# A nanobody against IrtA: review of interface substitutions

This site on IrtA, an iron import ATP-binding/permease protein from Actinomycetes, poses a problem of mixed chemistry. Acidic and basic side chains lie among hydrophobic ones, along a loop flanked by helix and strand. A binder must cover the nonpolar parts without leaving buried polar groups unpaired.

Target sequence: MVESTKTKSRGWQGAVLKLLGADDYELTVTSNEKVTDEYIRLGFTGGGLLTDRPVHPTMWVRIWFENKHGKLHQRAYTLVDPDPSDDSFYLEFAIHDGAATRWALSAEPGDTISSTFMGSKFAIPEPAPKGWLIAGDAAALPALNSLLDAISASTDPSVPATVWFEYAHESDKALPLRLRDQDTINWVKRDRDGDALIEAVQGAAFDATGHFGWVALDMKATRAVSGSFKNDYKLGKTGVKAQAYWRANAPES

Starting nanobody: QVQLVETGGGLVQAGGSLRLSCAASGRTLSTYVMAWFRQAPGTEREFVALIYGGGGPFYADSVKGRFVISRDNDKNMAYLQMNSLKSEDTAIYYCGAASGRSYGGLTSPSAYAYWGQGTQVTVSS

Backbone model:
Amino acid sequence: MVESTKTKSRGWQGAVLKLLGADDYELTVTSNEKVTDEYIRLGFTGGGLLTDRPVHPTMWVRIWFENKHGKLHQRAYTLVDPDPSDDSFYLEFAIHDGAATRWALSAEPGDTISSTFMGSKFAIPEPAPKGWLIAGDAAALPALNSLLDAISASTDPSVPATVWFEYAHESDKALPLRLRDQDTINWVKRDRDGDALIEAVQGAAFDATGHFGWVALDMKATRAVSGSFKNDYKLGKTGVKAQAYWRANAPES
Amino acid sequence: QVQLVETGGGLVQAGGSLRLSCAASGRTLSTYVMAWFRQAPGTEREFVALIYGGGGPFYADSVKGRFVISRDNDKNMAYLQMNSLKSEDTAIYYCGAASGRSYGGLTSPSAYAYWGQGTQVTVSS
């Protein structure tokens, strides 16, 4: 039953996902735009994804990419501007040396790629927090923007967000960041393996009781900033959502 | 309905300085990214500088260190201070505004929904 598909090995990882009840969707590329020399935006139709699944903040999907050894590996990507009316959305890629970037750089309209959706449980807190403390980088930009859009659509859209954005390239400042009038941006250049960002957050600490923290950085910074939000900013264990998006010095995939 | 009007262009000797202003009307643009682009005869519109509503300027390599973008949200204004001007800076300078929901790269003219009429800057040698 592989006569119409590319020869790909998902290995037993794919078999495990199917046993867990994940749904597969074939995504079709509709556009490819280089947003900066370090960032790409691809348009897609979802093969039924948004017909089947309701849109929610930071909604994401797993994409199966072929690595340099011919094996399929998955990575999660947040949907940008999902539109259920025509089952369309974008995925955005920070450029690095790896299978996802190699595929995204060469993808053309009409190309297809396999995806797997299992769902997310994140929702905007109720009642609305007094404010948001957000830390992210280019890898997390789609999720950060989806969060800012959801805050704008929430029960109290006037609530301000304080954003720390860790940038690796000066061109990252040219990426579309969906800040509102009441929001504050702190641009921090990545330095000392993420310590510059961690120190900036720790040094700005105040009693932020009633705020909600959201952290999406590399593994080290996510742990440290989440800890600072919980303890130094006094948000506590339930007042922070943290997800590492990547790990520094990881082997190429 | 948004209108942008550039002022401050003119003739200046190489090495000199000039300050451009962009006045916005029709709505408050404090959430918008404001940018300056320029176009010399026979060329495409080229990115110069941008600034987010809360700050965070970004510059093209060709002008970095010589030009300073700023904004005054209370006055609905954006500015471009141009120092150490060179003959290759001669162009029509355009002010652009992109909403917070822009989908293209902000160094591309296609990201900007509103444009001014442009102001001529001429640098004599």

All structures and binding outcomes here are computed from modeled complexes, not measured. Residues are numbered sequentially along each chain, not by an antibody scheme. Every substitution is in the binder, and each variant is built on and compared with the current lead, initially the starting nanobody.

## 1. L50I

With L50I, predicted affinity falls. In the lead, L50 of CDR2 packs against target A174. Isoleucine branches closer to the backbone and may fit this spot less well, but the variant has no reliable pose to confirm that. Leucine stays.

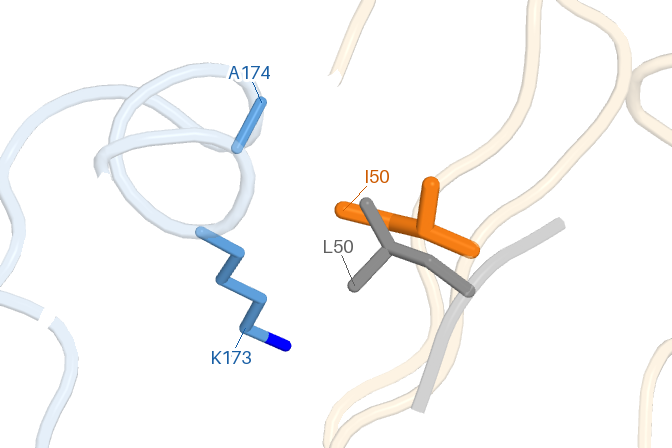
L50I near target K173 and A174, with the old side chain in gray, the new one in orange and target residues in blue. Only one of the repeated predictions is pictured each time, with dashes for its possible hydrogen bonds; the text counts only contacts that most of the models share.

## 2. G55N and G104P

With G55N and G104P, the binder may well bind less avidly, according to the model. G55 in CDR2 grazes target I185, while G104 in CDR3 grazes target E33, V35 and P176. Both substitutions restrict the backbone, especially proline. The pose is uncertain, neither can be blamed individually, and both are dropped.

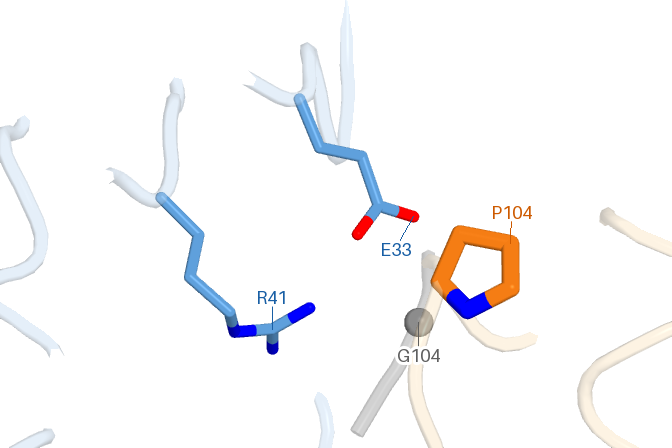
G104P near target E33 and R41.

## 3. G54A and L106T

Relative to the lead, G54A with L106T probably binds worse in the prediction. G54 in CDR2 only brushes target I185. L106 in CDR3 packs against target A174 and L175 and makes a backbone-to-backbone hydrogen bond with A174. Shorter, more polar threonine may cover this patch poorly, though no dependable pose emerges. The lead stands.

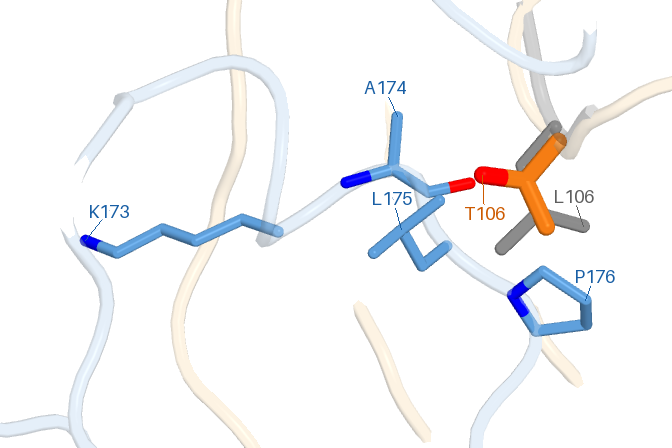
L106T near target K173 through P176, with the variant laid onto the earlier design's pose.

## 4. P57I and L106S

The pair P57I and L106S appears to compromise predicted binding, and is discarded. P57 in CDR2 scarcely meets target K173, while serine at 106 removes most of the hydrocarbon that covers target A174 and L175. Both polar replacements of L106 leave the pose unresolved, suggesting that leucine matters, although neither is tested alone.

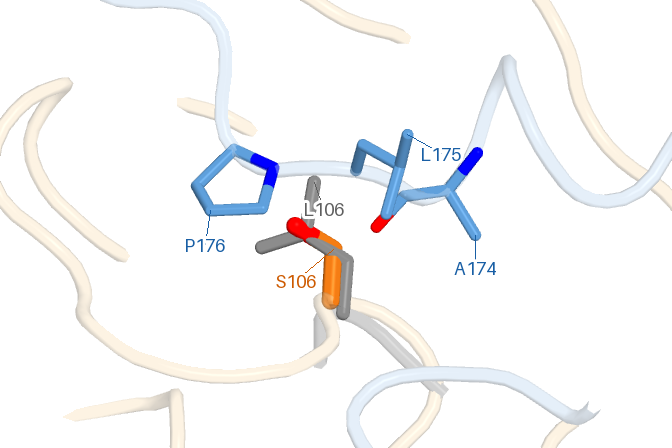
L106S near target A174, L175 and P176, with the variant laid onto the earlier design's pose.

## 5. G54M and S102R

The G54M and S102R changes together seem to hurt modeled binding. They put long side chains where the lead only skims the target, at I185 and P176 respectively. Crowding is possible, as is repulsion between the new CDR3 arginine and target R178, but without a trustworthy pose both are conjecture. Neither substitution is kept.

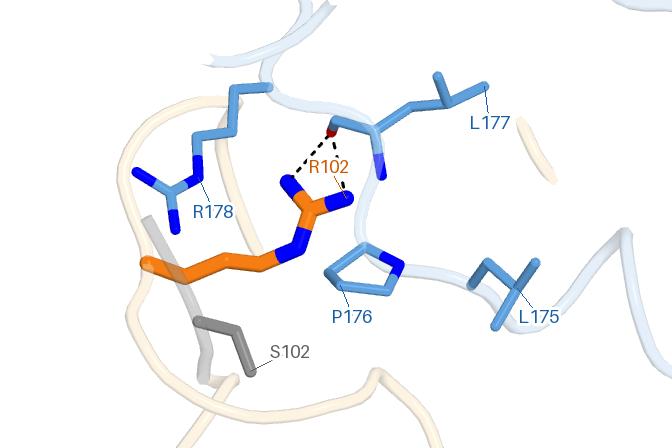
S102R near target L175, P176, L177 and R178.

## 6. P57E and Y103G

The variant with P57E and Y103G is predicted to bind the target better. E57, like the proline, only brushes target K173, and now also E170. At CDR3 position 103, glycine gives up tyrosine's packing on target R41 and D81 but keeps the backbone hydrogen bond to R41.

Elsewhere, binder T31 and G100 gain hydrogen bonds to target D181 and R178 respectively, while binder F58 stops packing on target K173. Removing the ring may let CDR3 settle differently, but the credit belongs to the pair. This becomes the current lead.

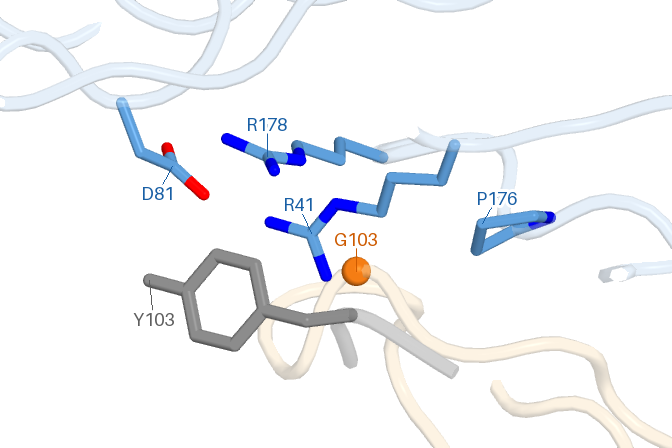
Y103G near target R41, D81, P176 and R178.

## 7. G100N

With G100N, computed affinity rises. In place of glycine's backbone hydrogen bond to target R178, the CDR3 asparagine packs against R178 and hydrogen-bonds to the backbone of target L179. A short, neutral amide plausibly suits this exposed main chain.

The pose also shifts. Binder S30, Y52 and F58 gain packing on target D181, L179 and K173 respectively. Binder T31 loses its packing on target R180 and a hydrogen bond to D181, and Y52 loses its bond to the K173 backbone. G100N joins the lead.

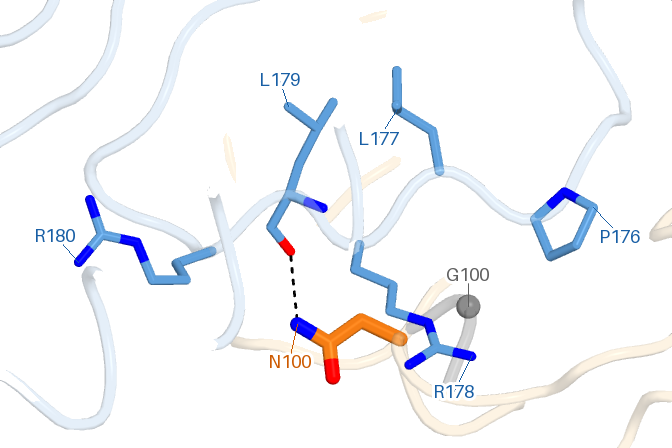
G100N beside the target loop from P176 to R180.

## 8. S30N and G54N

With S30N and G54N, the binder may well hold the target more avidly, as modeled. N30 in CDR1 preserves serine's hydrogen bond and packing with target D181. G54 had merely skirted target R180, D181 and D183, whereas N54 packs on L179 and hydrogen-bonds to the backbone of R180 and D183.

Binder T31 regains target R180, and binder Y52 trades packing on L179 for packing and hydrogen bonding with K173. A salt bridge from binder K64 to target E170 is lost. The new bonds make N54 the likelier contributor, though it is not isolated. Both substitutions carry forward.

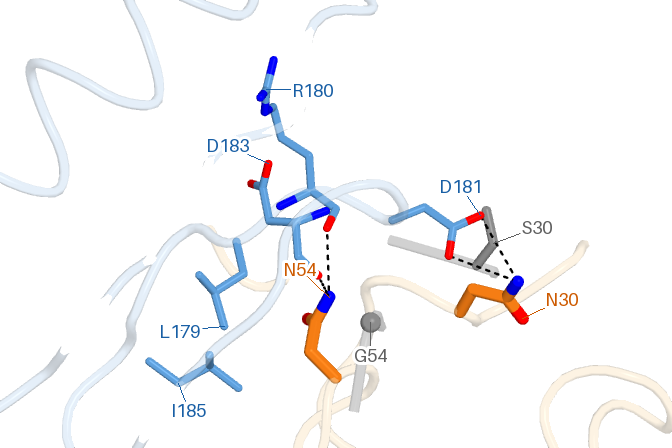
G54N and S30N near target L179, R180, D181, D183 and I185.

## 9. G53L and G104R

Compared with the current lead, G53L with G104R probably has weaker predicted binding. L53 packs on target R180 and D181, where the CDR2 glycine had no steady contact. R104 turns a glancing contact into a salt bridge with target E33, and the bridge from binder K64 to target E170 returns.

However, binder N30 loses its hydrogen bond to target D181, and T31 its packing on R180 and D181. The additions may come at CDR1's expense. The lead is unchanged.

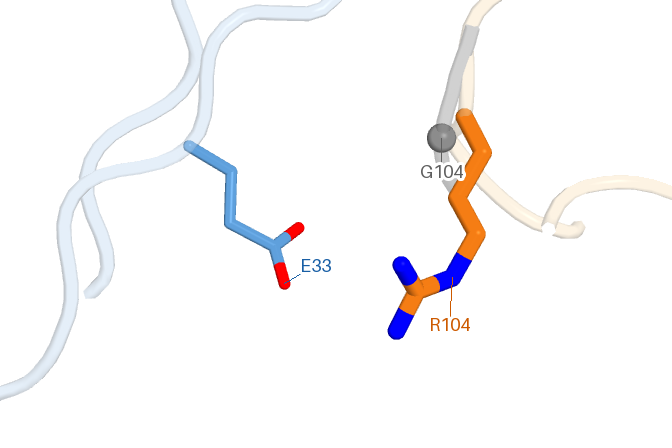
G104R near target E33.

## 10. Y52R

Y52R appears to compromise modeled binding severely. Arginine retains tyrosine's hydrogen bonds to the backbone of target K173 and L175, and its packing on W187, but loses packing on K173 and L177. Binder N30 also lets go of target D181. A flexible cation seems a poor replacement for a ring in this partly hydrophobic spot, so tyrosine stays.

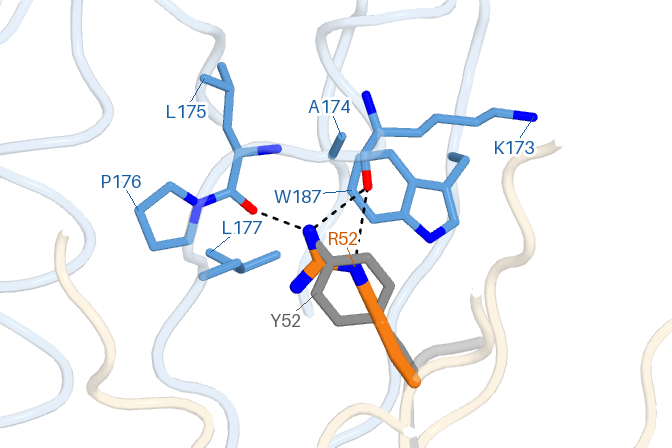
Y52R near target K173 through L177 and W187.

## 11. G103Y and G104R

Together, G103Y and G104R seem to hurt predicted binding badly. The restored tyrosine packs on target R41, which G103 now only grazes, and R104 again pairs with target E33. Yet binder N54 loses its hydrogen bond to the target R180 backbone, and binder G55 its backbone bond to target W187. Bulk in CDR3 may pull CDR2 out of position. Both glycines remain.

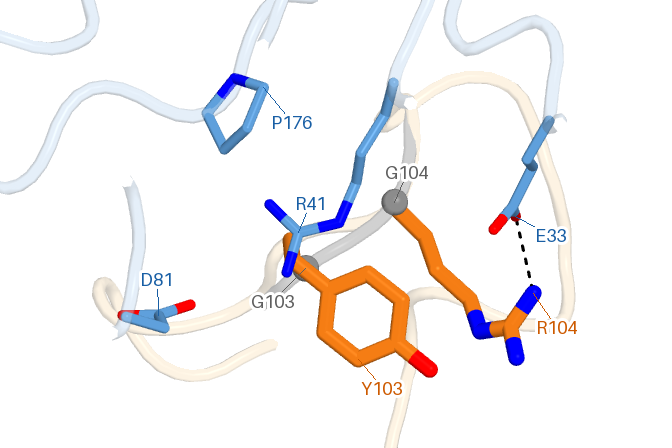
G103Y and G104R near target E33, R41, D81 and P176.

## 12. G56Y and G105A

The G56Y and G105A variant is predicted to bind much worse. G56 in CDR2 lies lightly against target W187, and G105 in CDR3 against target E33, V35 and A174. Either glycine may provide needed clearance or flexibility, but the variant's pose is too uncertain to tell. Neither substitution is adopted.

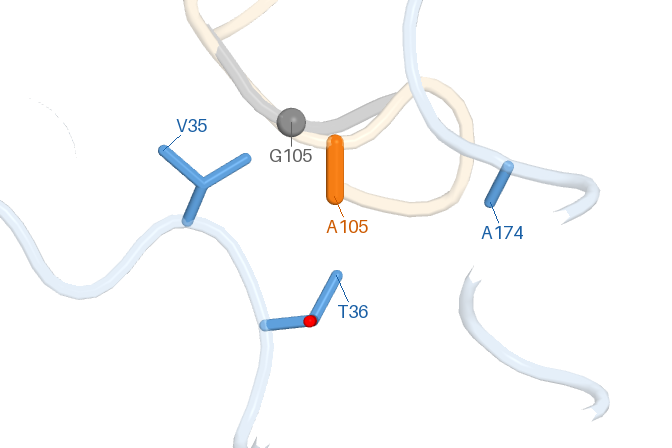
G105A near target V35, T36 and A174.

## 13. Y52R and G105A

With Y52R and G105A, predicted affinity falls sharply. A105 adds packing on target V35, while R52 again lacks tyrosine's packing on target K173 and L177. Binder N30, N54 and G55 lose hydrogen bonds to target D181, R180 and W187 respectively. Y52R alone already causes a large decline, so this says little about alanine except that it offers no rescue. The lead stands.

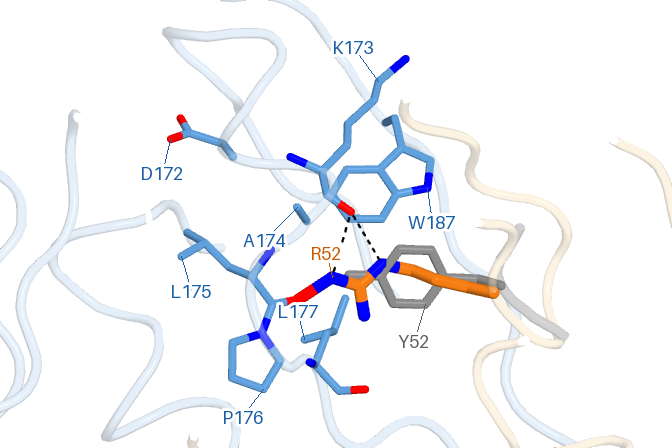
Y52R near target D172 through L177 and W187.

## 14. G53L and G56Y

With G53L and G56Y, the modeled binder may well bind far less avidly. Y56 goes beyond glycine's light touch, packing on target I185 and W187 and hydrogen-bonding to W187, while L53 only grazes target R180 and D181. Binder N30 loses its hold on target D181, and T31 on R180. The added CDR2 bulk may displace CDR1, and the pair is set aside.

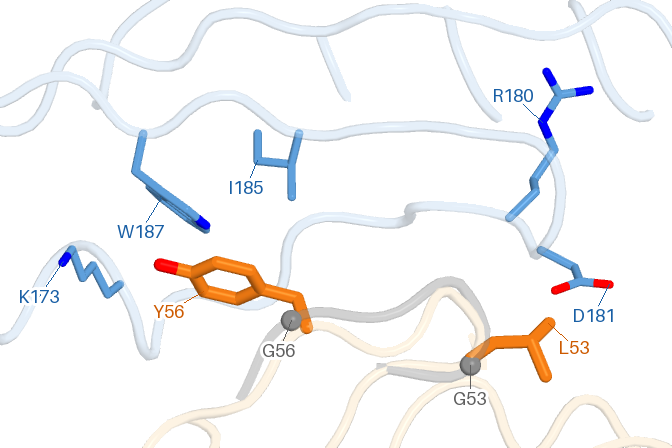
G56Y and G53L near target K173, R180, D181, I185 and W187, with the old binder laid onto the new pose.

## 15. G53L

Relative to the lead, G53L alone probably binds far worse in the model. Leucine packs on target L179, R180 and D181, but binder T31 loses packing on target R180, Y52 loses packing on K173, and N54 loses its bond to the R180 backbone. Every L53 variant disrupts a CDR1 contact, suggesting that glycine leaves room for its neighbors to engage. G53 stays.

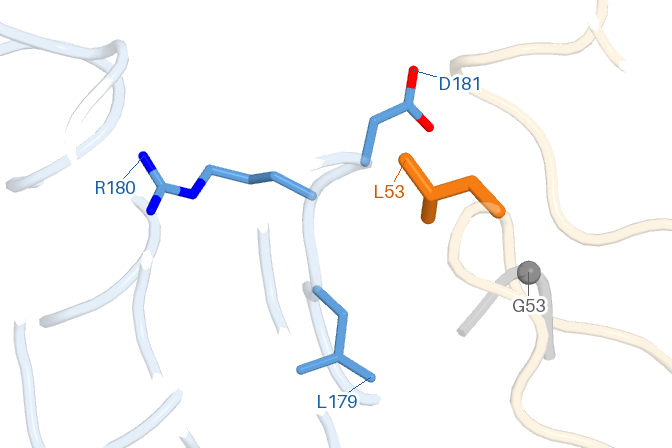
G53L near target L179, R180 and D181.

## What this target wants from a binder

The best design is variant 8, carrying S30N, G54N, P57E, G100N and Y103G. It has a confidently modeled interface and is predicted to bind far better than the start.

Final sequence: QVQLVETGGGLVQAGGSLRLSCAASGRTLNTYVMAWFRQAPGTEREFVALIYGNGGEFYADSVKGRFVISRDNDKNMAYLQMNSLKSEDTAIYYCGAASNRSGGGLTSPSAYAYWGQGTQVTVSS

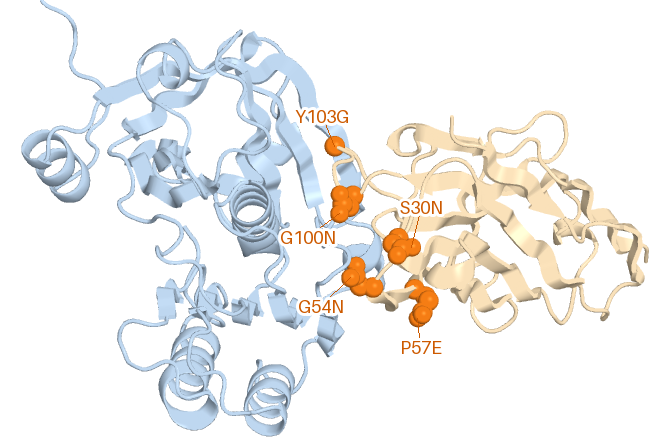
The final complex, with the target in pale blue, the binder in pale orange and side chains that differ from the start as orange spheres.

The predictions favor short, neutral polar side chains along the target loop from R178 to D183. Binder N54 and N100 hydrogen-bond to its backbone, N30 engages D181, and T31 packs on R180 and D181.

Around target E170 to L177, they favor aromatic and aliphatic cover. Binder Y52 combines hydrogen bonds to the target backbone with packing on K173, L177 and W187. Binder L50 and L106 meet target A174, and F58 lies along the helix. Binder R101 forms a salt bridge with target D149 despite sitting near R178, though neither it nor F58 is varied.

The models argue against arginine at binder position 52, leucine at 53 and isoleucine at 50. Evidence from paired substitutions also discourages small polar residues at 106, and favors keeping glycine at 55, 56 and 103 to 105. A new salt bridge or packing contact is not enough for a predicted gain when it costs the CDR1 and CDR2 contacts already in place.